The surface of ferredoxin covered by this binder is a patch of loops and adjoining helices, rich in alanine, glycine and valine, with charged residues around it. Such small side chains leave the backbone accessible, so a partner can combine nonpolar packing with hydrogen bonds to the main chain.

Ferredoxin sequence: MATYKIIYDREACIGAGVCAAVADKVWVMNDDGKADLVGGKEENGKWVREIDESELEANKQAAEGCPAVVIEIVNKDTDEKVFPK

The binder is an antibody Fv, which starts as: VH: QVQLVQSGAEVKKPGSSVKVSCKASGGSLRDYLIGWVRQAPGQGLEWVGSVYFGIERANYARKFQGRVTITADKSSNIAYMELTSLRFEDTAVYYCARINYIQGPPPFPLASFFLDVWGQGTTVTVSS VL: QSALTQPPSASGSPGQSVTISCTGTYNDFGDLIFVSWYQQHAGKVPKLMIFEDSKRPSGVPDRFSGSKSGNTASLTVSGLQAEDEADYYCSSVPYPRFSFVFGGGTKLTVL

Predicted starting complex, target first:
């Protein structure tokens, strides 16, 4: 089963809330108005988490719905960028 | 008070490119989302895309993907929209506008987005 | 994404009320998707009249009101005045892609 990596720039988040609305297993809104990547680890100033293929479509929608473009998704097996293209 | 001032009118030939600028002033410019909307003569409003000054990243309407490049230079507070491979149908007034938003109340996190400040428009005429 | 559907024209006499509809798919106007309305006088830039379905920016008179029910948003102009003669556009930002979608516009004529 393919594994994907989410890379999230929390510092740049504007609090649009799309991610938590479409992928609530992976995203929640924090009291400071920014999204948290549930189970994410901070790496080099960004938040990183793995997801499997069952979560991919919801997280693509989260990434596509963000006007600030703070969510990237990479296929871990191929290193191909799923979003942004 | 936020203001958006655009570059002047352009006359271009088919197949060429145009780059329109939008200078933002007032308010906090690090948080600016700037959108681009065009209006052909006698026609309605059409979304082109947007850029977030905070990390200088752009989002594009599907129709314009591949022909438009939208950028922001946060050091100068200027957003740019460049449209390539111009056609007669690209004749329009191109507006920049600030995308404002209001976060939804918990537990409904969705923000409301709207265009509350508009530039004066830049007329682009494509003619041979 | 589907275009938002507005009547191409509407009209009323001074002092009357006129309602302009804006109909989308459920992806455009679900309970979680907000509508905004823009006024554009001939030769002028658009102006925000309504945001978040029914809220007015400062400086917009309260005779302009908005509502949304199901897949239809409505802009109502009461106490119609000559200066209300303009084009009116509805807009939303549907899921999943961040993109403003506009209605085709309604030309409001004051008789």
């Amino acid at each position: 089963m393919a594994t994907y990596k989410i890379i999230y720039d929390r510092e740049a988040c504007i609090g649009a809330g799309v991610c938590a609305a479409v992928a609530d297993k992976v995203w929640v809104m924090n009291d400071d108005g920014k999204a948290d990547l549930v189970g994410g680890k901070e790496e080099n100033g960004k938040w990183v988490r793995e997801i499997d293929e069952s979560e991919l479509e919801a997280n693509k929608q989260a990434a596509e719905g963000c006007p600030a473009v703070v969510i990237e998704i990479v296929n871990k097996d191929t290193d191909e960028k799923v979003f942004p293209k | 008070q936020v203001q958006l001032v655009q570059s002047g009118a352009e006359v271009k030939k088919p197949g060429s490119s145009v780059k329109v600028s939008c200078k933002a002033s007032g308010g906090s410019l690090r948080d600016y989302l700037i959108g681009w909307v065009r209006q052909a003569p006698g026609q309605g409003l059409e979304w082109v895309g947007s850029v977030y000054f905070g990390i200088e990243r752009a989002n594009y309407a599907r129709k314009f993907q591949g022909r438009v490049t939208i950028t922001a230079d946060k050091s100068s507070n200027i957003a740019y929209m460049e449209l390539t491979s111009l056609r007669f149908e690209d004749t329009a007034v191109y507006y920049c506008a600030r995308i404002n938003y209001i976060q939804g109340p918990p537990p409904f996190p969705l923000a409301s987005f709207f265009l509350d400040v508009w530039g004066q428009g830049t007329t682009v005429t494509v003619s041979s | 994404q589907s275009a938002l559907t507005q009547p191409p024209s509407a009209s009323g006499s001074p002092g009357q009320s006129v309602t302009i509809s804006c109909t989308g798919t459920y992806n455009d106007f679900g309970d979680l998707i907000f509508v905004s309305w823009y006024q554009q006088h001939a030769g002028k830039v658009p102006k925000l009249m309504i945001f978040e379905d029914s809220k007015r920016p400062s400086g917009v008179p309260d005779r302009f009101s908005g509502s949304k029910s199901g897949n239809t948003a409505s802009l109502t102009v009461s106490g119609l005045q000559a200066e209300d003669e303009a084009d009116y556009y509805c807009s939303s930002v549907p899921y999943p892609r961040f993109s403003f979608v506009f209605g085709g516009g309604t030309k409001l004529t004051v008789l």

All structures and outcomes here are computed predictions, untested by experiment. Numbering runs sequentially along each chain; binder residues are marked heavy or light, and unmarked residues belong to the target.

At the outset, heavy CDR-H3 lies along I14 to A21, CDR-H1 and CDR-H2 reach A12, I14 and P67 to V69, and light CDR-L3 meets V18 and the stretch from Q61 to P67. Each design is made from the reference, the best design so far, and compared with it. Mutations carry forward only when their design becomes the reference.

Design 1 combines heavy L33K, heavy R57M and heavy A111G. The leucine rests against I14 and P67, and the alanine against A16, with a hydrogen bond between their backbones. The arginine contacts V69, bonds to its backbone and forms a salt bridge with E72, close to the like charge of K46. The modelled interface deteriorates sharply. No reliable binding position emerges, so the cause is uncertain, though placing lysine's charge at a nonpolar contact is a plausible contributor.

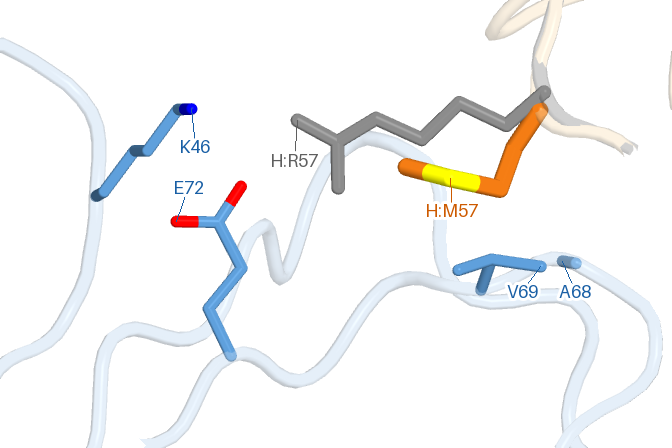
Heavy R57M is overlaid on the reference pose near K46, V69 and E72, with the old side chain gray, the new one orange and target residues blue. These views use one predicted model apiece and draw its polar contacts as dashes; some don't hold up in repeat predictions, and the text doesn't count them.

Design 2 makes heavy Y101E and heavy L110I. The tyrosine lies against I14 and bonds to its backbone, while the leucine covers V18 and A21. Predicted affinity decreases. Isoleucine keeps the leucine's partners, but glutamate only grazes I14 to A16, which suggests that trading an aromatic ring for a charge is the costlier change.

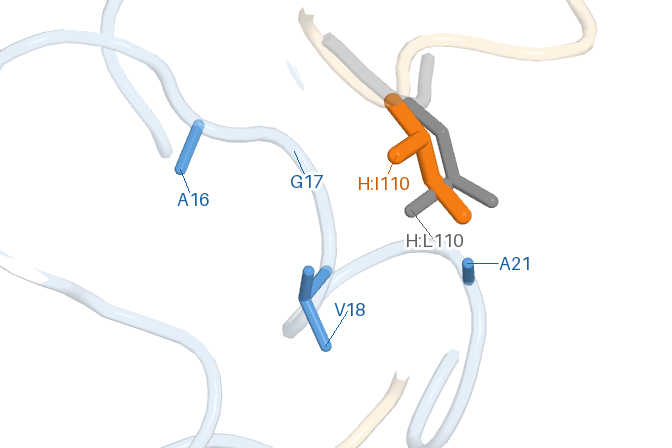
Heavy L110I is shown with A16, G17, V18 and A21.

Design 3 shortens that same leucine over V18 and A21 with heavy L110V alone. The mutation is predicted to boost binding, and this design becomes the reference. Valine holds V18 and gives up A21. A compact side chain may sit more comfortably here, although the contacts alone do not explain the gain.

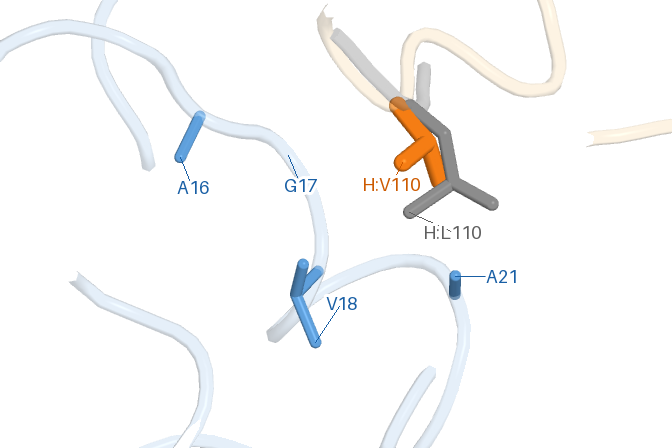
Heavy L110V appears beside A16, G17, V18 and A21.

Design 4 pairs heavy V110T with light P96Y. The valine touches V18; the proline touches Q61 and shares a backbone hydrogen bond with G65. Predicted affinity decreases steeply. Threonine leaves V18 and merely brushes A16, while tyrosine keeps Q61 without the G65 bond. Heavy N59 gains a bond to the P67 backbone, but heavy Q103 loses its bond to G33. Either a hydroxyl at a nonpolar site or the loss of proline's rigidity could be responsible.

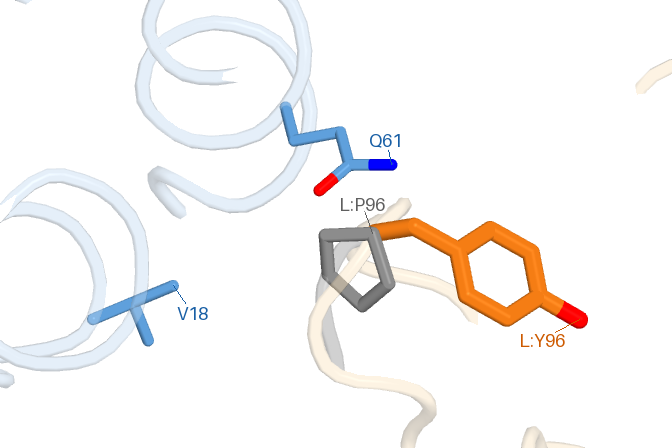
Light P96Y is drawn with V18 and Q61.

Design 5 makes only heavy R57V, replacing the arginine that holds V69 and pairs with E72. This is predicted to be very harmful. The antibody can no longer be placed reliably on the target. Perhaps a short, branched side chain gives up arginine's interactions without the reach to replace them.

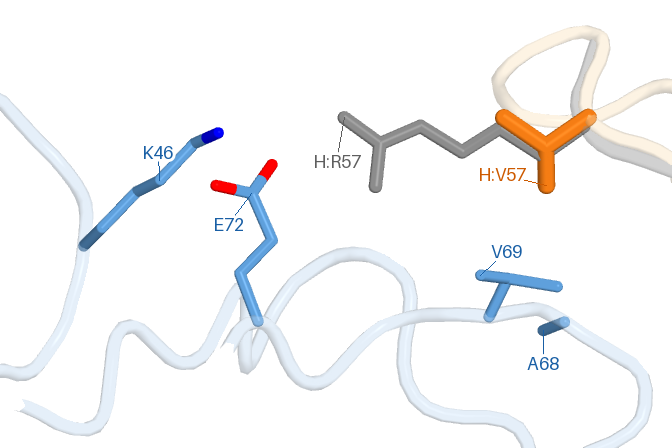
Heavy R57V is shown with K46, A68, V69 and E72.

Design 6 brings together heavy R57P, heavy P109M and light P96N. In the reference, the arginine engages V69 and E72, the heavy proline M29, and the light proline Q61 and G65. The modelled interface deteriorates. The new proline meets V69 and P84 without arginine's polar bonds, methionine retains M29, and asparagine only skims Q61, E64 and G65. Neighbouring contacts shift too, with heavy V110 leaving V18, so the cost may be spread over several sites.

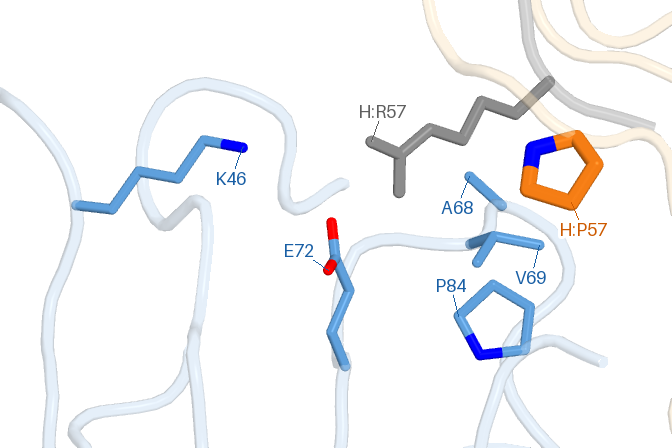
Heavy R57P appears with K46, V69, E72 and P84.

Design 7 introduces heavy L33V alone, where the leucine now leans on P67. It is predicted to diminish binding greatly. Valine still touches P67, and heavy R57 adds packing against E72, so the contacts leave the loss unexplained. Leucine's length and shape may matter for a snug fit or for supporting nearby loops.

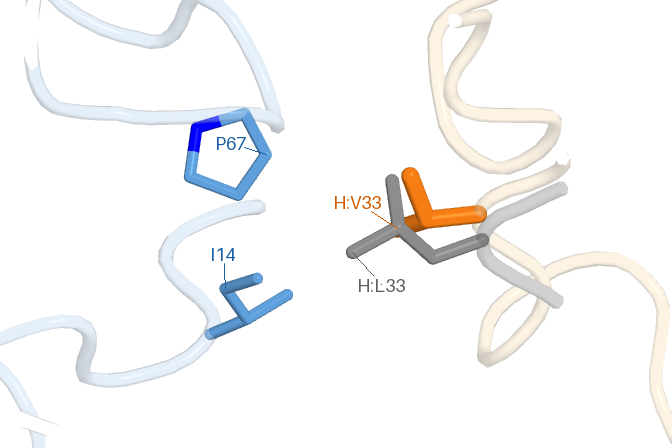
Heavy L33V is drawn beside I14 and P67.

Design 8 makes heavy F108I and light P96S. The phenylalanine rests on A21, and the proline contacts Q61 and bonds to G65. A large decrease in predicted affinity follows. Isoleucine finds no lasting partner, and serine keeps Q61 but loses the G65 bond, while heavy N59 gains one to the C66 backbone. Tyrosine, asparagine and serine all lack the G65 bond, suggesting that proline shapes the loop for it, though none is tested alone.

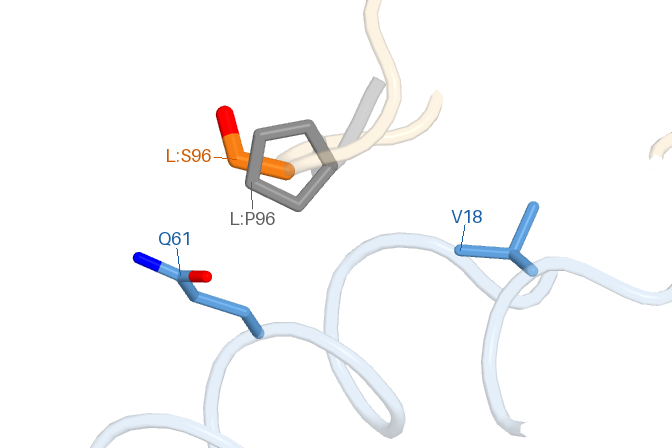
Light P96S is shown with V18 and Q61.

Design 9 combines heavy L33I, light R97A and light F98L. The leucine meets P67, the arginine brushes E64, and the phenylalanine covers G65 and P67 while its backbone bonds to that of E64. Together the mutations are predicted to be severely harmful. There is no dependable bound structure to inspect, but reshaping the packing around P67 from both chains is a likely cause.

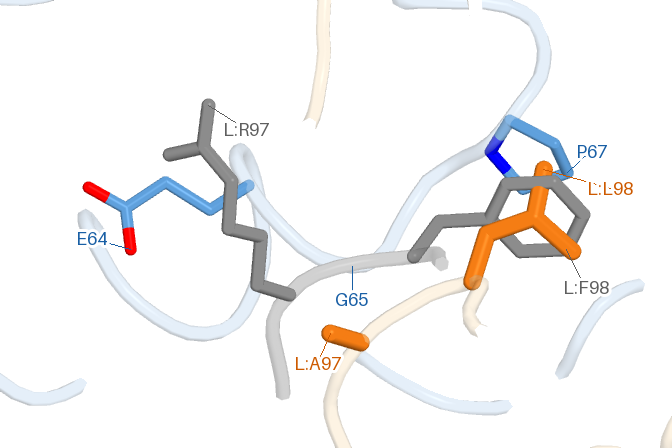
Light F98L and light R97A appear with E64, G65 and P67.

Design 10 pairs heavy I55T with heavy R57M. The isoleucine sits against A12, and the arginine engages V69 and E72 near K46. The modelled interface improves, making this the new reference. Threonine hydrogen-bonds to the A68 backbone, methionine maintains the V69 packing, and heavy N59 bonds to the P67 backbone.

The E72 salt bridge is therefore dispensable in this setting. Unlike valine or proline, methionine offers a long, flexible chain, and it may preserve arginine's fit while avoiding repulsion from K46. The credit cannot be divided between the mutations, but the result points toward the other changes as the trouble in design 1.

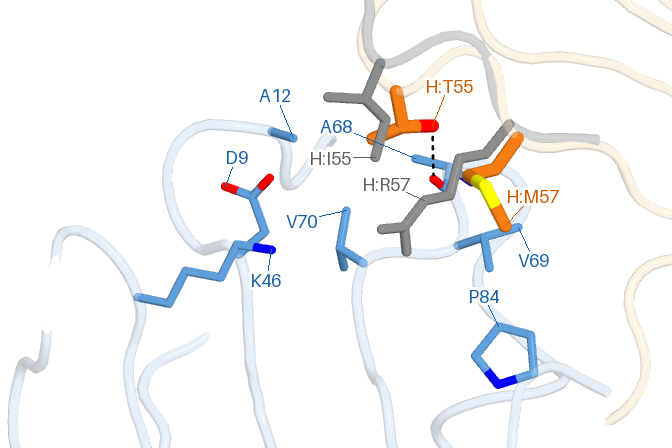
Heavy R57M and heavy I55T are shown with A12, K46, A68, V69 and P84.

Design 11 makes heavy G54Y and heavy G104R, replacing glycines that have no consistent contact with the target. Predicted affinity increases, and both mutations enter the reference. Tyrosine settles against A12, whereas the new arginine finds no stable partner. Heavy R30 now forms a salt bridge with E11 and bonds to its backbone, though near the positive K34, and heavy Y101 loses its bond to I14. Extending the interface toward E11 and A12 probably outweighs these costs.

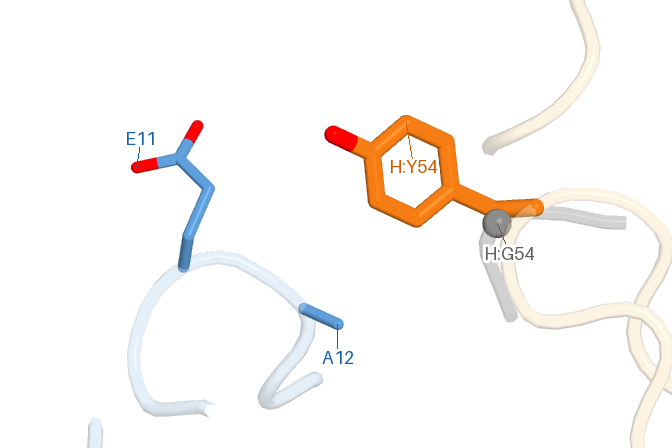
Heavy G54Y is drawn with E11 and A12.

Design 12 introduces heavy L33V and heavy Y54R, at residues that touch P67 and A12 respectively. The pair is predicted to diminish binding sharply. Both contacts persist, and heavy Y52 gains packing and a hydrogen bond at A12, but heavy R30 lets go of E11. Since the valine is very costly by itself in design 7, the arginine's share is unclear.

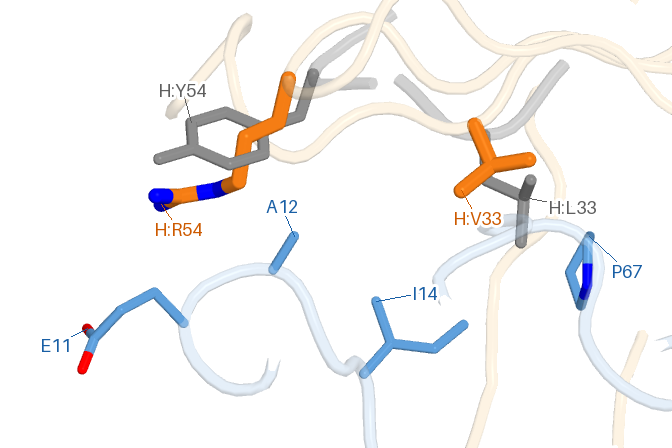
Heavy Y54R and heavy L33V appear with E11, A12, I14 and P67.

Design 13 restores earlier residues through heavy M57R and heavy V110L, and adds light Y95F. The methionine contacts V69, the valine V18, and the tyrosine V18 and V22. The modelled interface deteriorates markedly. Arginine regains the E72 salt bridge along with its proximity to K46, leucine keeps V18, and phenylalanine lies on A21 and V22, away from V18. Undoing earlier gains probably contributes, and the recovered salt bridge does not rescue the combination.

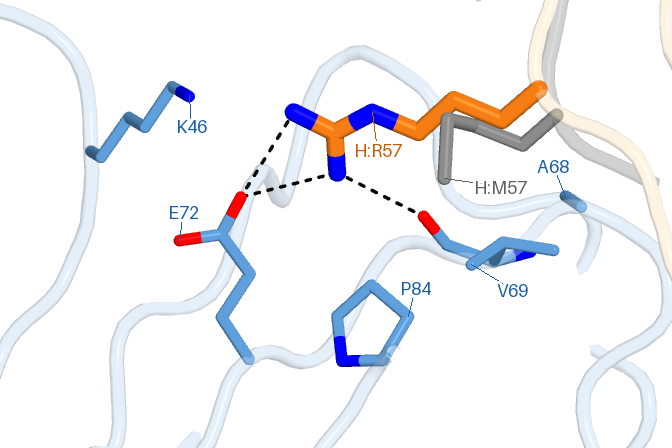
Heavy M57R is shown with K46, V69, E72 and P84.

Design 14 combines heavy Y54S, heavy N59S and light R97G. The tyrosine rests on A12, the asparagine now only skims E64, C66 and P67, and the arginine grazes E64. These changes are predicted to be harmful. Neither serine keeps a steady hold, glycine makes glancing contact with E64 and G65, and heavy R30 again loses E11. That loss accompanies both replacements of heavy Y54, hinting that the ring helps position heavy R30.

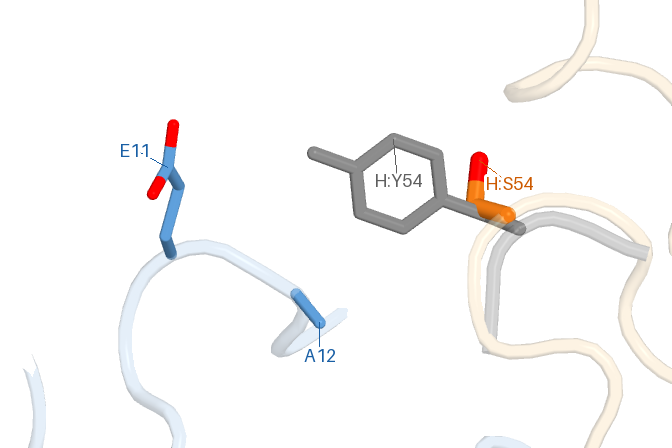
Heavy Y54S is drawn beside E11 and A12.

Design 15 makes heavy Y101M, light L32V and light Y95I. The heavy tyrosine touches I14, the light tyrosine covers V18 and V22, and the leucine has no regular target partner. The combination is predicted to be helpful and becomes the reference. Methionine spans I14 and G15, isoleucine retains V18, and valine stays out of steady contact, while heavy P109 releases G17 and A20. Flexible, nonpolar methionine may follow this loop better than tyrosine or glutamate, though its effect is not isolated.

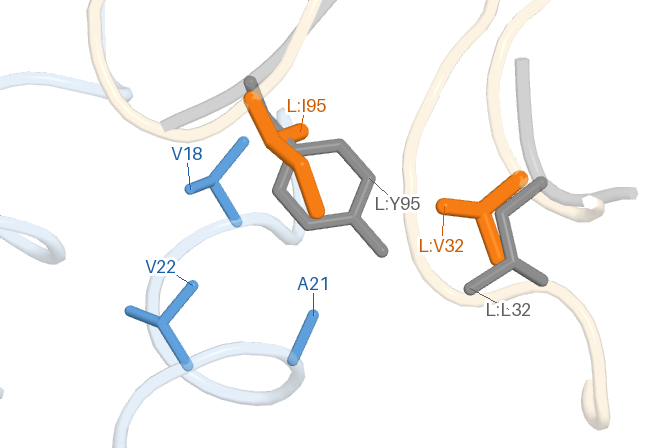
Light Y95I and light L32V appear with V18, A21 and V22.

Design 16 pairs heavy R30G with heavy S50T. The arginine forms its salt bridge with E11 near K34, and the serine lightly brushes P67. Predicted affinity decreases. Threonine packs against P67, but glycine offers no contact, and heavy Y54 loses the packing and hydrogen bond it has with E11 in this reference. The weakened hold on E11 seems the likeliest reason.

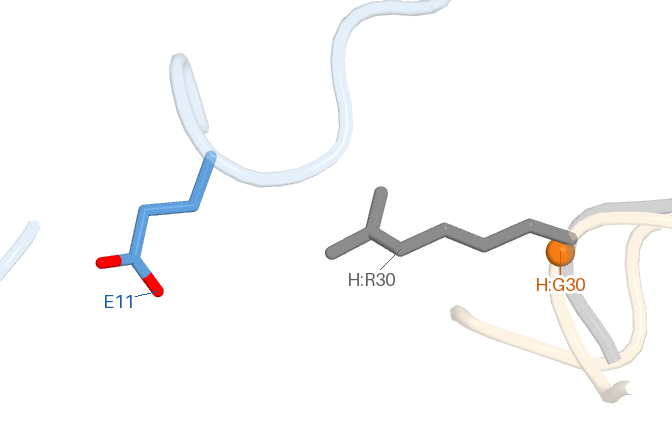
Heavy R30G is shown with E11.

Design 17 makes heavy F113G alone, removing a ring that contacts both A16 and P67. The modelled interface deteriorates greatly. Glycine reaches neither residue, and although heavy M101 picks up A16, heavy Y54 loses E11. The ring probably fills the space between these target loops, whereas glycine leaves a gap and may loosen CDR-H3.

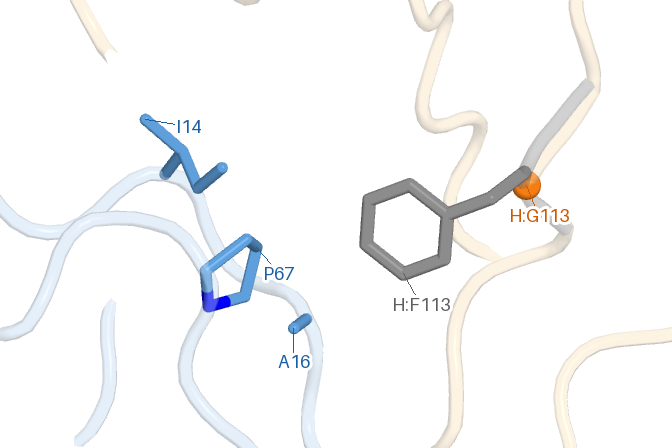
Heavy F113G is drawn with I14, A16 and P67.

The best design overall is design 15, whose modelled interface is confidently placed and greatly improved over the start. It carries heavy G54Y, I55T, R57M, Y101M, G104R and L110V, together with light L32V and Y95I.

Its sequence is: VH: QVQLVQSGAEVKKPGSSVKVSCKASGGSLRDYLIGWVRQAPGQGLEWVGSVYFYTEMANYARKFQGRVTITADKSSNIAYMELTSLRFEDTAVYYCARINMIQRPPPFPVASFFLDVWGQGTTVTVSS VL: QSALTQPPSASGSPGQSVTISCTGTYNDFGDVIFVSWYQQHAGKVPKLMIFEDSKRPSGVPDRFSGSKSGNTASLTVSGLQAEDEADYYCSSVPIPRFSFVFGGGTKLTVL

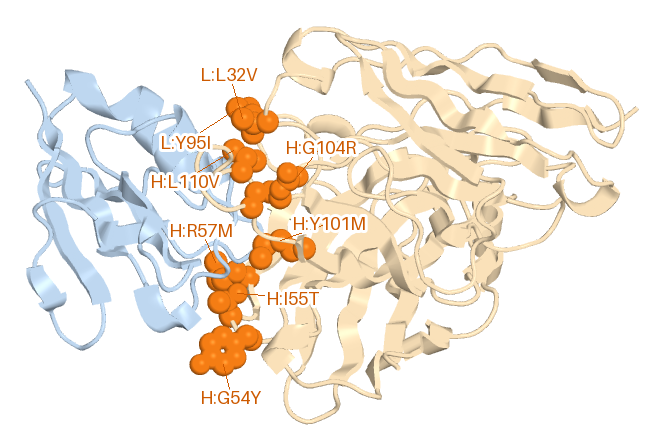
The whole final complex shows the target in pale blue and the binder in pale orange, with side chains that differ from the start as orange spheres.

The predictions favor a closely fitted nonpolar centre on this target. Around P67 and A16, that means leucine at heavy 33 and phenylalanine at heavy 113, both supported by single mutations, and probably phenylalanine at light 98. At V18 they favor compact valine at heavy 110. Combined changes give weaker support to isoleucine at light 95, also on V18, and to flexible methionines at heavy 57 over V69 and heavy 101 over I14 and G15.

Around that centre, they favor hydrogen bonds to exposed backbone, from threonine at heavy 55, asparagine at heavy 59, glutamine at heavy 103 and the main chains of heavy A111 and light F98. At the edge, arginine at heavy 30 and tyrosine at heavy 54 engage E11, and proline remains the preferred residue at light 96. The predictions argue against shrinking heavy 33 or heavy 113, placing a short side chain at heavy 57, introducing charged or polar groups against I14, V18 or P67, and giving up the hold on E11.